User: The target is protein ApaG from Shewanella pealeana: MNQLAASVSVDVQTAYIETQSSPDEDKYLFSYTITISNLSNEAITLKSRHWCITDADGRKSEVHGTGVVGETPTIKPNSSYEYTSGTVLETPLGVMEGSYTMVDSDGNEFEAPISAFRLSIPGLLH

The starting nanobody, numbered sequentially along its chain, is: EVQLVESGGRLVRTGGSLRLSCAASGFTFSIIAMGWFRQAPGKEREVVAAINTLDGRTTHASFVKGRFTISRDNAKNTVYLQMNSLKPEDTAVYYCAADRQDFNLGDTDYDYWGQGTQVTVSS

A model of the two together, with the target as the first chain:
């Protein structure tokens, strides 16, 4: 039984980037800093990413791409990889979710899911 | 709309150095990536280097590692390409590009492109 996906931890911290946003033009820039931790006993390599981004009006967009931030990192056992990226919403609230396609040390692919996380300007959450 | 204006391309001798500049103007909010691409005659456009505007992380293509350095002036939405140890193979039109989507390298689907600046490296 392959337990690798359960041994990959994905932690996300978001921020609203006010100085690079323009609410009057319905442009809200958010950053997300993602920490991918390998809790397994073998190296894993990130090959690709997939995002589904949903704004407050229900509009969806998708991102598919090789690697993250221009890299296809290999994450050693008990190590982490951290990166920051961002996206623009046309609403002050939205949700992101997705997955990484990973490769184990034998060359077998598996998916590491990314649980949905919220993007929101300050003050919208009660 | 964003306009990108490259400058600094010229004729330079093998082993020489050159600095390219790219100024972004217009509606420059929410740009998350800026980069340099190049295209030699008869070849496909290829990524040279990119910078993530959110954290300043840079990525360089393997064929320029150690010779070229991308940098950015955060206050001006201006990026630079410092090119050292130039070779005749570096002869190309160099394009500045900018993007608002999740940071990507090696993707020619950047949202905005400049007109290009010619770099010619002579023997």

Advisor: All structures and outcomes here are computed predictions, untested by experiment.

User: What happens with two binder swaps, phenylalanine 29 to serine and leucine 54 to isoleucine?

Advisor: The modelled interaction gets much stronger, making this candidate the running best. In CDR2, Leu54 lies against target Thr84 and Ser85, whereas Ile54 meets Leu29, Ser31 and Ser85, so its branching may fit these strands better. In CDR1, Ser29 touches target Gln20 as Phe29 does. Elsewhere, binder Arg57 gains a salt bridge to target Glu71. This candidate alone cannot separate the two swaps.

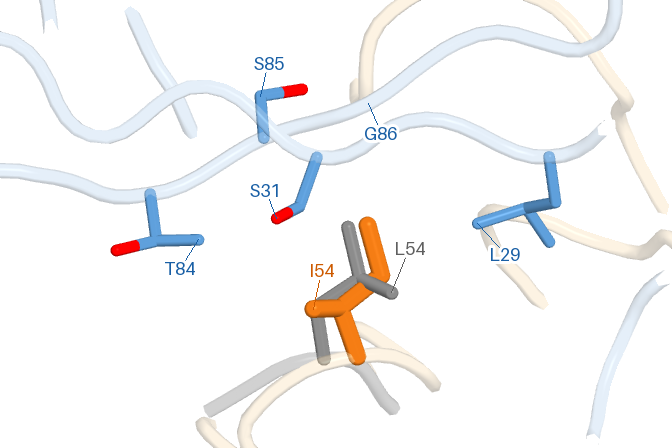
Leucine 54 to isoleucine, with the old side chain gray, the new one orange, and target Leu29, Ser31, Thr84 and Ser85 blue. Here and below, any dashes link polar atoms that lie close in one sampled model; some don't hold up in repeat predictions, and the text doesn't count them.

User: What about alanine 33 to leucine?

Advisor: That greatly weakens the modelled interaction, and no reliable binding arrangement emerges. Ala33 in CDR1 has no steady target contact, so lost contacts do not explain this. Leucine may crowd the binder's own loops.

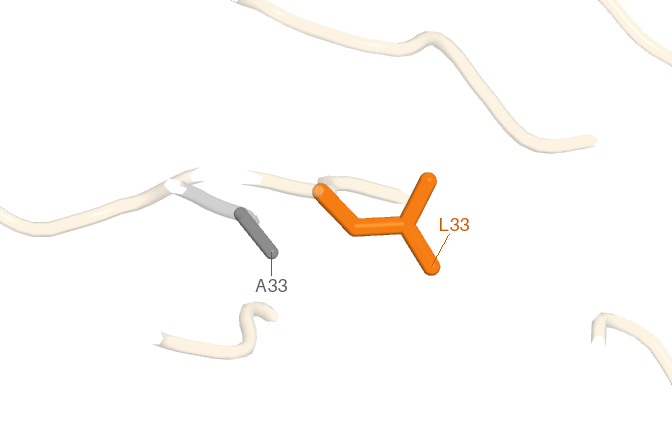
Alanine 33 to leucine, with no target residue near enough to draw.

User: And asparagine 104 to serine?

Advisor: The modelled interaction strengthens, and Ser104 joins the running best. Asn104 in CDR3 rests against target Arg49 and hydrogen-bonds to it, while serine only grazes it. The contacts do not explain the gain, though a smaller residue might let that arginine settle against binder Asp102.

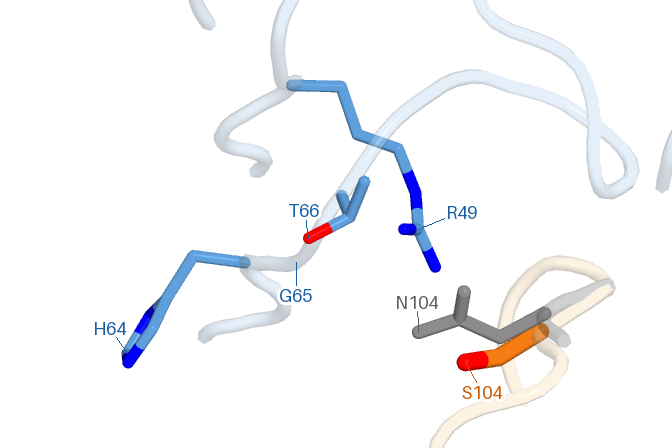
Asparagine 104 to serine, near target Arg49, His64 and Thr66.

User: How does threonine 28 to histidine fare?

Advisor: The modelled interaction is about unchanged, so Thr28 stays. This CDR1 threonine hardly reaches target Ser22 and Glu25, while histidine touches both and hydrogen-bonds to Glu25. Binder Glu1 also comes near that glutamate, and repulsion may offset the new contacts.

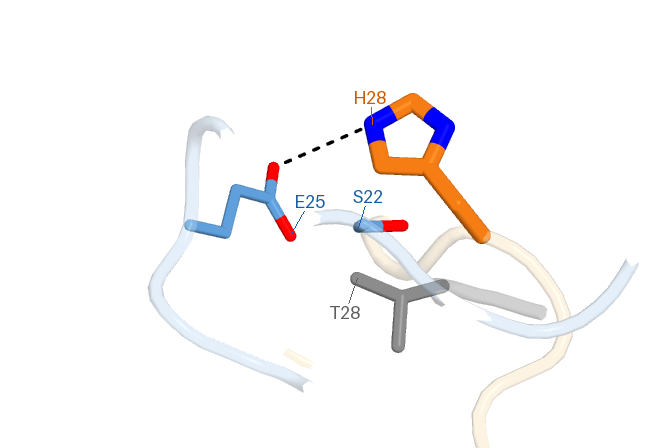
Threonine 28 to histidine, beside target Ser22 and Glu25.

User: What does aspartate 102 to threonine do?

Advisor: It makes the modelled interaction far weaker. Asp102 in CDR3 forms a salt bridge with target Arg49, hydrogen bonds with Tyr32, Trp51 and Ser85, and a backbone bond with Gly86. With threonine, the binder cannot be placed confidently, probably because one neutral hydroxyl cannot sustain that network.

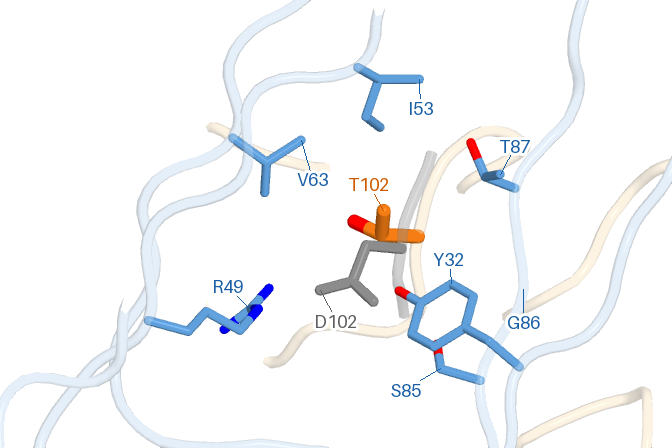
Aspartate 102 to threonine, among target Tyr32, Arg49 and Ser85.

User: And aspartate 102 to glutamine?

Advisor: Again the modelled interaction is much weaker. Gln102 manages only a hydrogen bond to target Arg49, and binder Ile54 loses contact with target Ser31 and Ser85. The longer, uncharged side chain seems to fit poorly and disturb CDR2 as well.

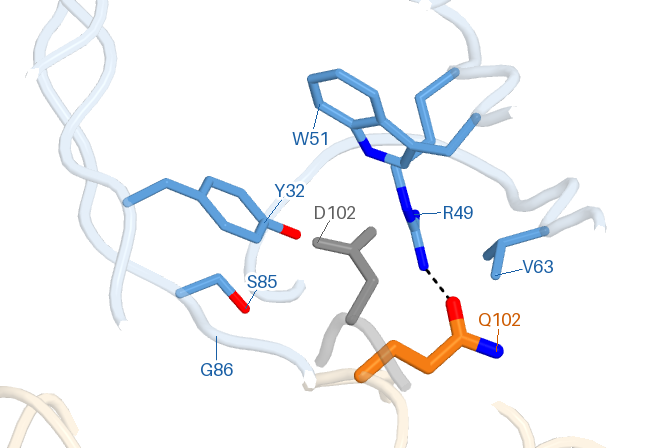
Aspartate 102 to glutamine, among target Tyr32, Arg49 and Trp51.

User: What if a candidate pairs glutamine 101 to asparagine with phenylalanine 103 to histidine?

Advisor: The modelled interaction weakens sharply. In CDR3, Gln101 hydrogen-bonds to target Ser61 and touches Val63, but the shorter asparagine merely brushes Gly86 and Thr87. Binder Phe103 covers target Val69 and makes backbone hydrogen bonds with Arg49 and Ser85, all of which fade to glancing contacts with histidine. Either swap, or both, could be responsible.

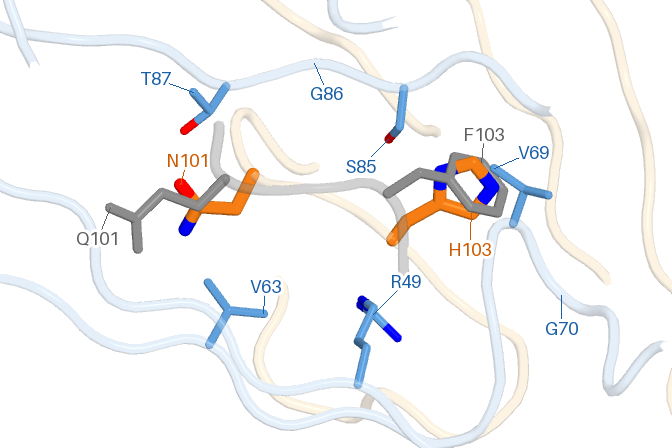
Glutamine 101 to asparagine and phenylalanine 103 to histidine, near target Arg49, Val63 and Val69.

User: How about aspartate 102 to asparagine?

Advisor: A far weaker modelled interaction results, with no dependable placement on the target. Asparagine is nearly aspartate's shape but is neutral, and it replaces a hydrogen-bond acceptor with a donor. Together with threonine and glutamine, it suggests that the site around target Arg49 needs the carboxylate.

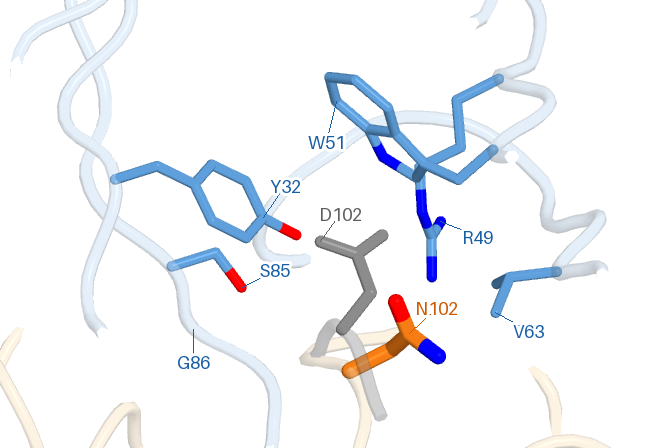
Aspartate 102 to asparagine, among target Tyr32, Arg49 and Trp51.

User: What comes of arginine 100 to lysine?

Advisor: The modelled interaction gets weaker. Lys100 in CDR3 keeps the backbone hydrogen bond with target Val88 but loses arginine's packing against Lys27 and Val88. Binder Ile32 also slips off target Gly86 and Thr87. Since the charge is unchanged, arginine's reach and broad, flat tip probably matter.

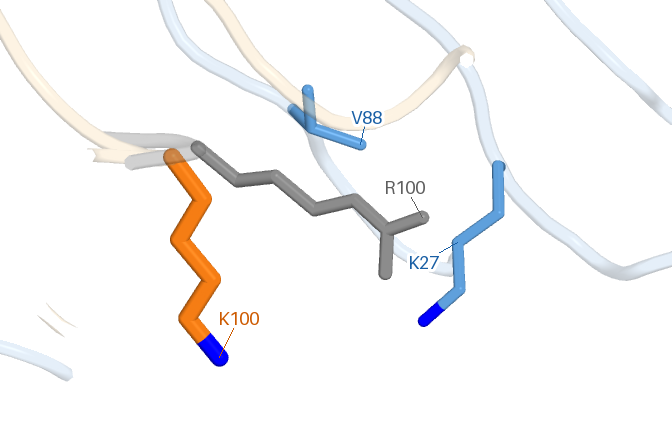
Arginine 100 to lysine, beside target Lys27 and Val88.

User: And aspartate 55 to tyrosine with serine 104 to threonine?

Advisor: Together they weaken the modelled interaction greatly, leaving the binder's position uncertain. Beforehand, Asp55 in CDR2 only skims target Thr84, as binder Ser104 does target Arg49. Added bulk may be the trouble, but such faint contacts cannot show which swap matters.

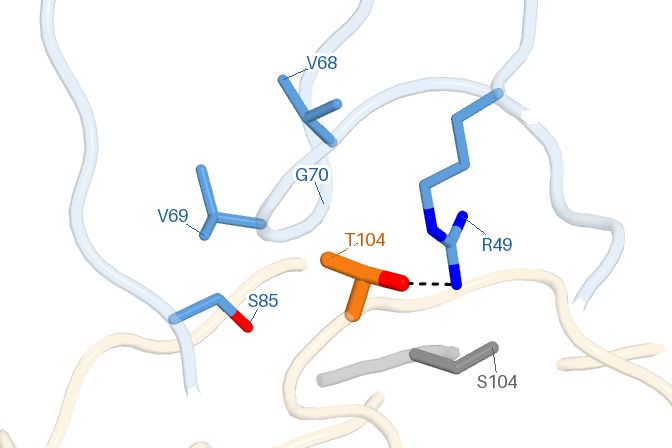
Serine 104 to threonine, near target Arg49, Val69 and Gly70.

User: What about serine 29 to phenylalanine, restoring the starting residue?

Advisor: The modelled interaction becomes slightly stronger, and the running best takes Phe29. It touches target Gln20 less than serine does, so the contacts offer no explanation. The result does suggest that Ile54 supplies the first candidate's gain.

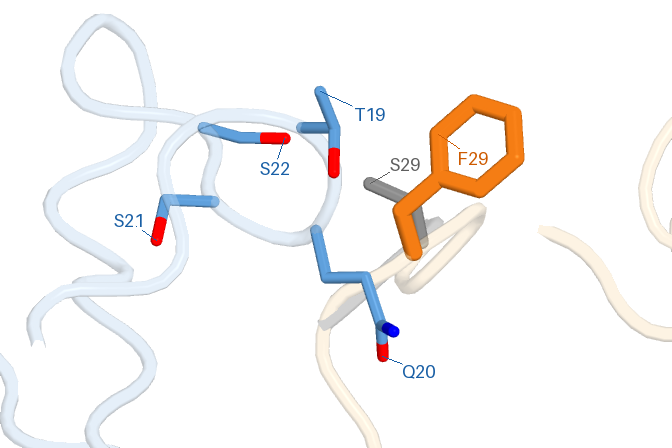
Serine 29 to phenylalanine, beside target Gln20, Ser21 and Ser22.

User: How do arginine 100 to lysine and phenylalanine 103 to proline fare together?

Advisor: This candidate's modelled interaction is much weaker. Lys100 still holds target Val88 but loses the packing against Lys27 and the backbone bond to Thr87. Binder Pro103 gives up the hydrogen bonds with target Arg49 and Ser85 and scarcely meets Val69. Lysine alone costs less in a nearly identical binder, so proline, which is rigid and lacks a backbone NH, probably adds to the loss.

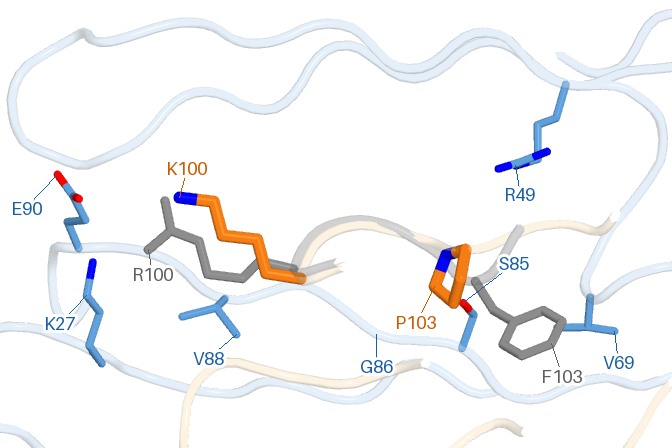
Arginine 100 to lysine and phenylalanine 103 to proline, near target Lys27, Arg49, Val69 and Val88.

User: And arginine 100 to valine?

Advisor: The modelled interaction weakens greatly, and no convincing complex forms. Valine removes a positive charge near target Lys27, but it is probably too short to replace arginine's packing against Lys27 and Val88.

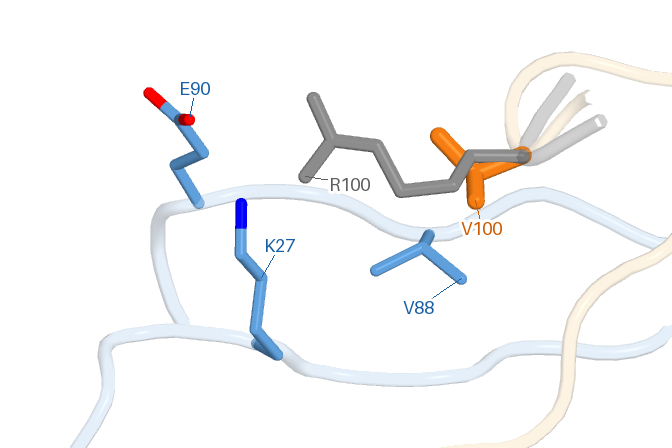
Arginine 100 to valine, near target Lys27, Val88 and Glu90.

User: What does serine 30 to phenylalanine do?

Advisor: It leaves the modelled interaction far weaker. Ser30 in CDR1 hydrogen-bonds to the backbone of target Gln20 and sits against Val88. Phenylalanine gives no trustworthy placement, plausibly because it lacks the hydroxyl and overfills the space.

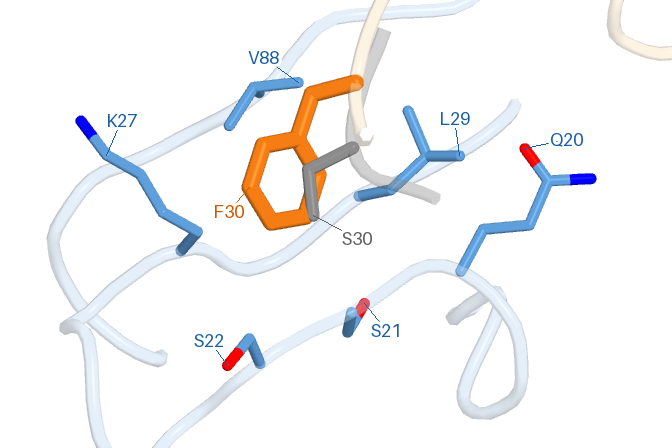
Serine 30 to phenylalanine, among target Gln20, Leu29 and Val88.

User: What about phenylalanine 103 to tyrosine?

Advisor: The modelled interaction holds roughly steady, and the running best keeps Phe103. Tyrosine preserves the backbone bonds with target Arg49 and Ser85 and the contact with Val69. Its ring apparently does the same job, with little added by the hydroxyl.

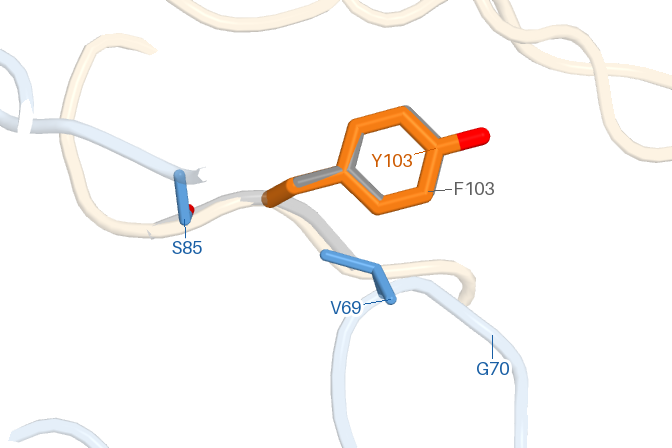
Phenylalanine 103 to tyrosine, beside target Val69, Gly70 and Ser85.

User: And phenylalanine 29 to serine with alanine 33 to glutamine?

Advisor: The pair makes the modelled interaction much weaker, with no settled binding arrangement. Neither original residue has a firm target contact to lose. Serine at binder position 29 costs only a little by itself, which points to Gln33. Like leucine, it may be too large there.

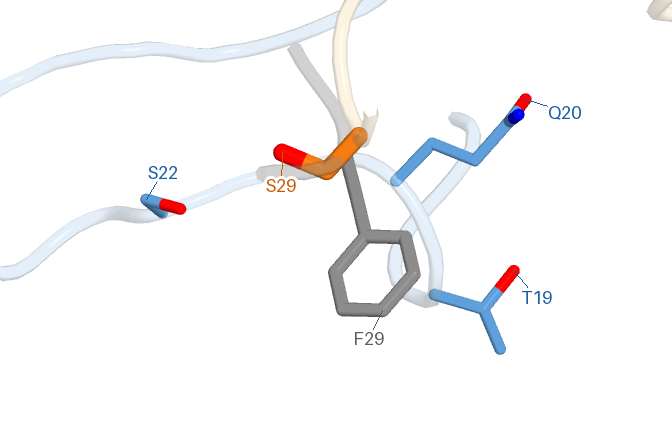
Phenylalanine 29 to serine, near target Thr19, Gln20 and Ser22.

User: What happens with serine 30 to arginine plus arginine 100 to aspartate?

Advisor: The modelled interaction is far weaker, and the binder has no clear position. Arginine may crowd the spot where Ser30 bonds to target Gln20, while aspartate may be too short to lie along target Lys27 and Val88, despite a charge that complements the lysine. Their effects cannot be separated.

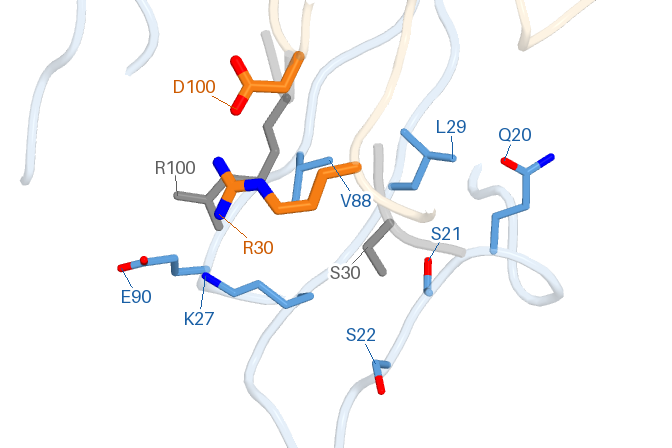
Serine 30 to arginine and arginine 100 to aspartate, near target Gln20, Lys27 and Val88.

User: Which candidate is best overall?

Advisor: It carries leucine 54 to isoleucine and asparagine 104 to serine, and its modelled interaction is much stronger than the starting nanobody's. Its sequence is: EVQLVESGGRLVRTGGSLRLSCAASGFTFSIIAMGWFRQAPGKEREVVAAINTIDGRTTHASFVKGRFTISRDNAKNTVYLQMNSLKPEDTAVYYCAADRQDFSLGDTDYDYWGQGTQVTVSS

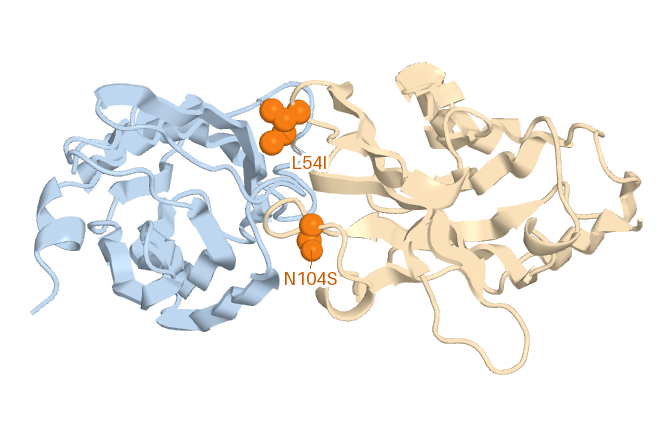
The final complex, with the target pale blue, the binder pale orange, and the changed side chains, Ile54 and Ser104, as orange spheres.

User: What does this target want from a binder?

Advisor: The predictions favor an interface centered on CDR3, with the carboxylate of Asp102 meeting target Arg49, Tyr32, Trp51 and Ser85. Around it, they favor the long Arg100 against target Lys27 and Val88, and phenylalanine or tyrosine at 103 over target Val69. Binder Gln101 reaches target Ser61 and Val63, though no candidate tests it alone.

In the other loops, they favor the branched, hydrophobic Ile54 against target Leu29, Ser31 and Ser85, and the small, polar Ser30 at target Gln20. In support, binder Ile32 packs against the target's strands, and binder Arg57 pairs with target Glu71.

On the binder, the predictions prefer serine at 104 and argue against bulk at 30 or 33, a shorter side chain at 100, a neutral one at 102, and probably proline at 103.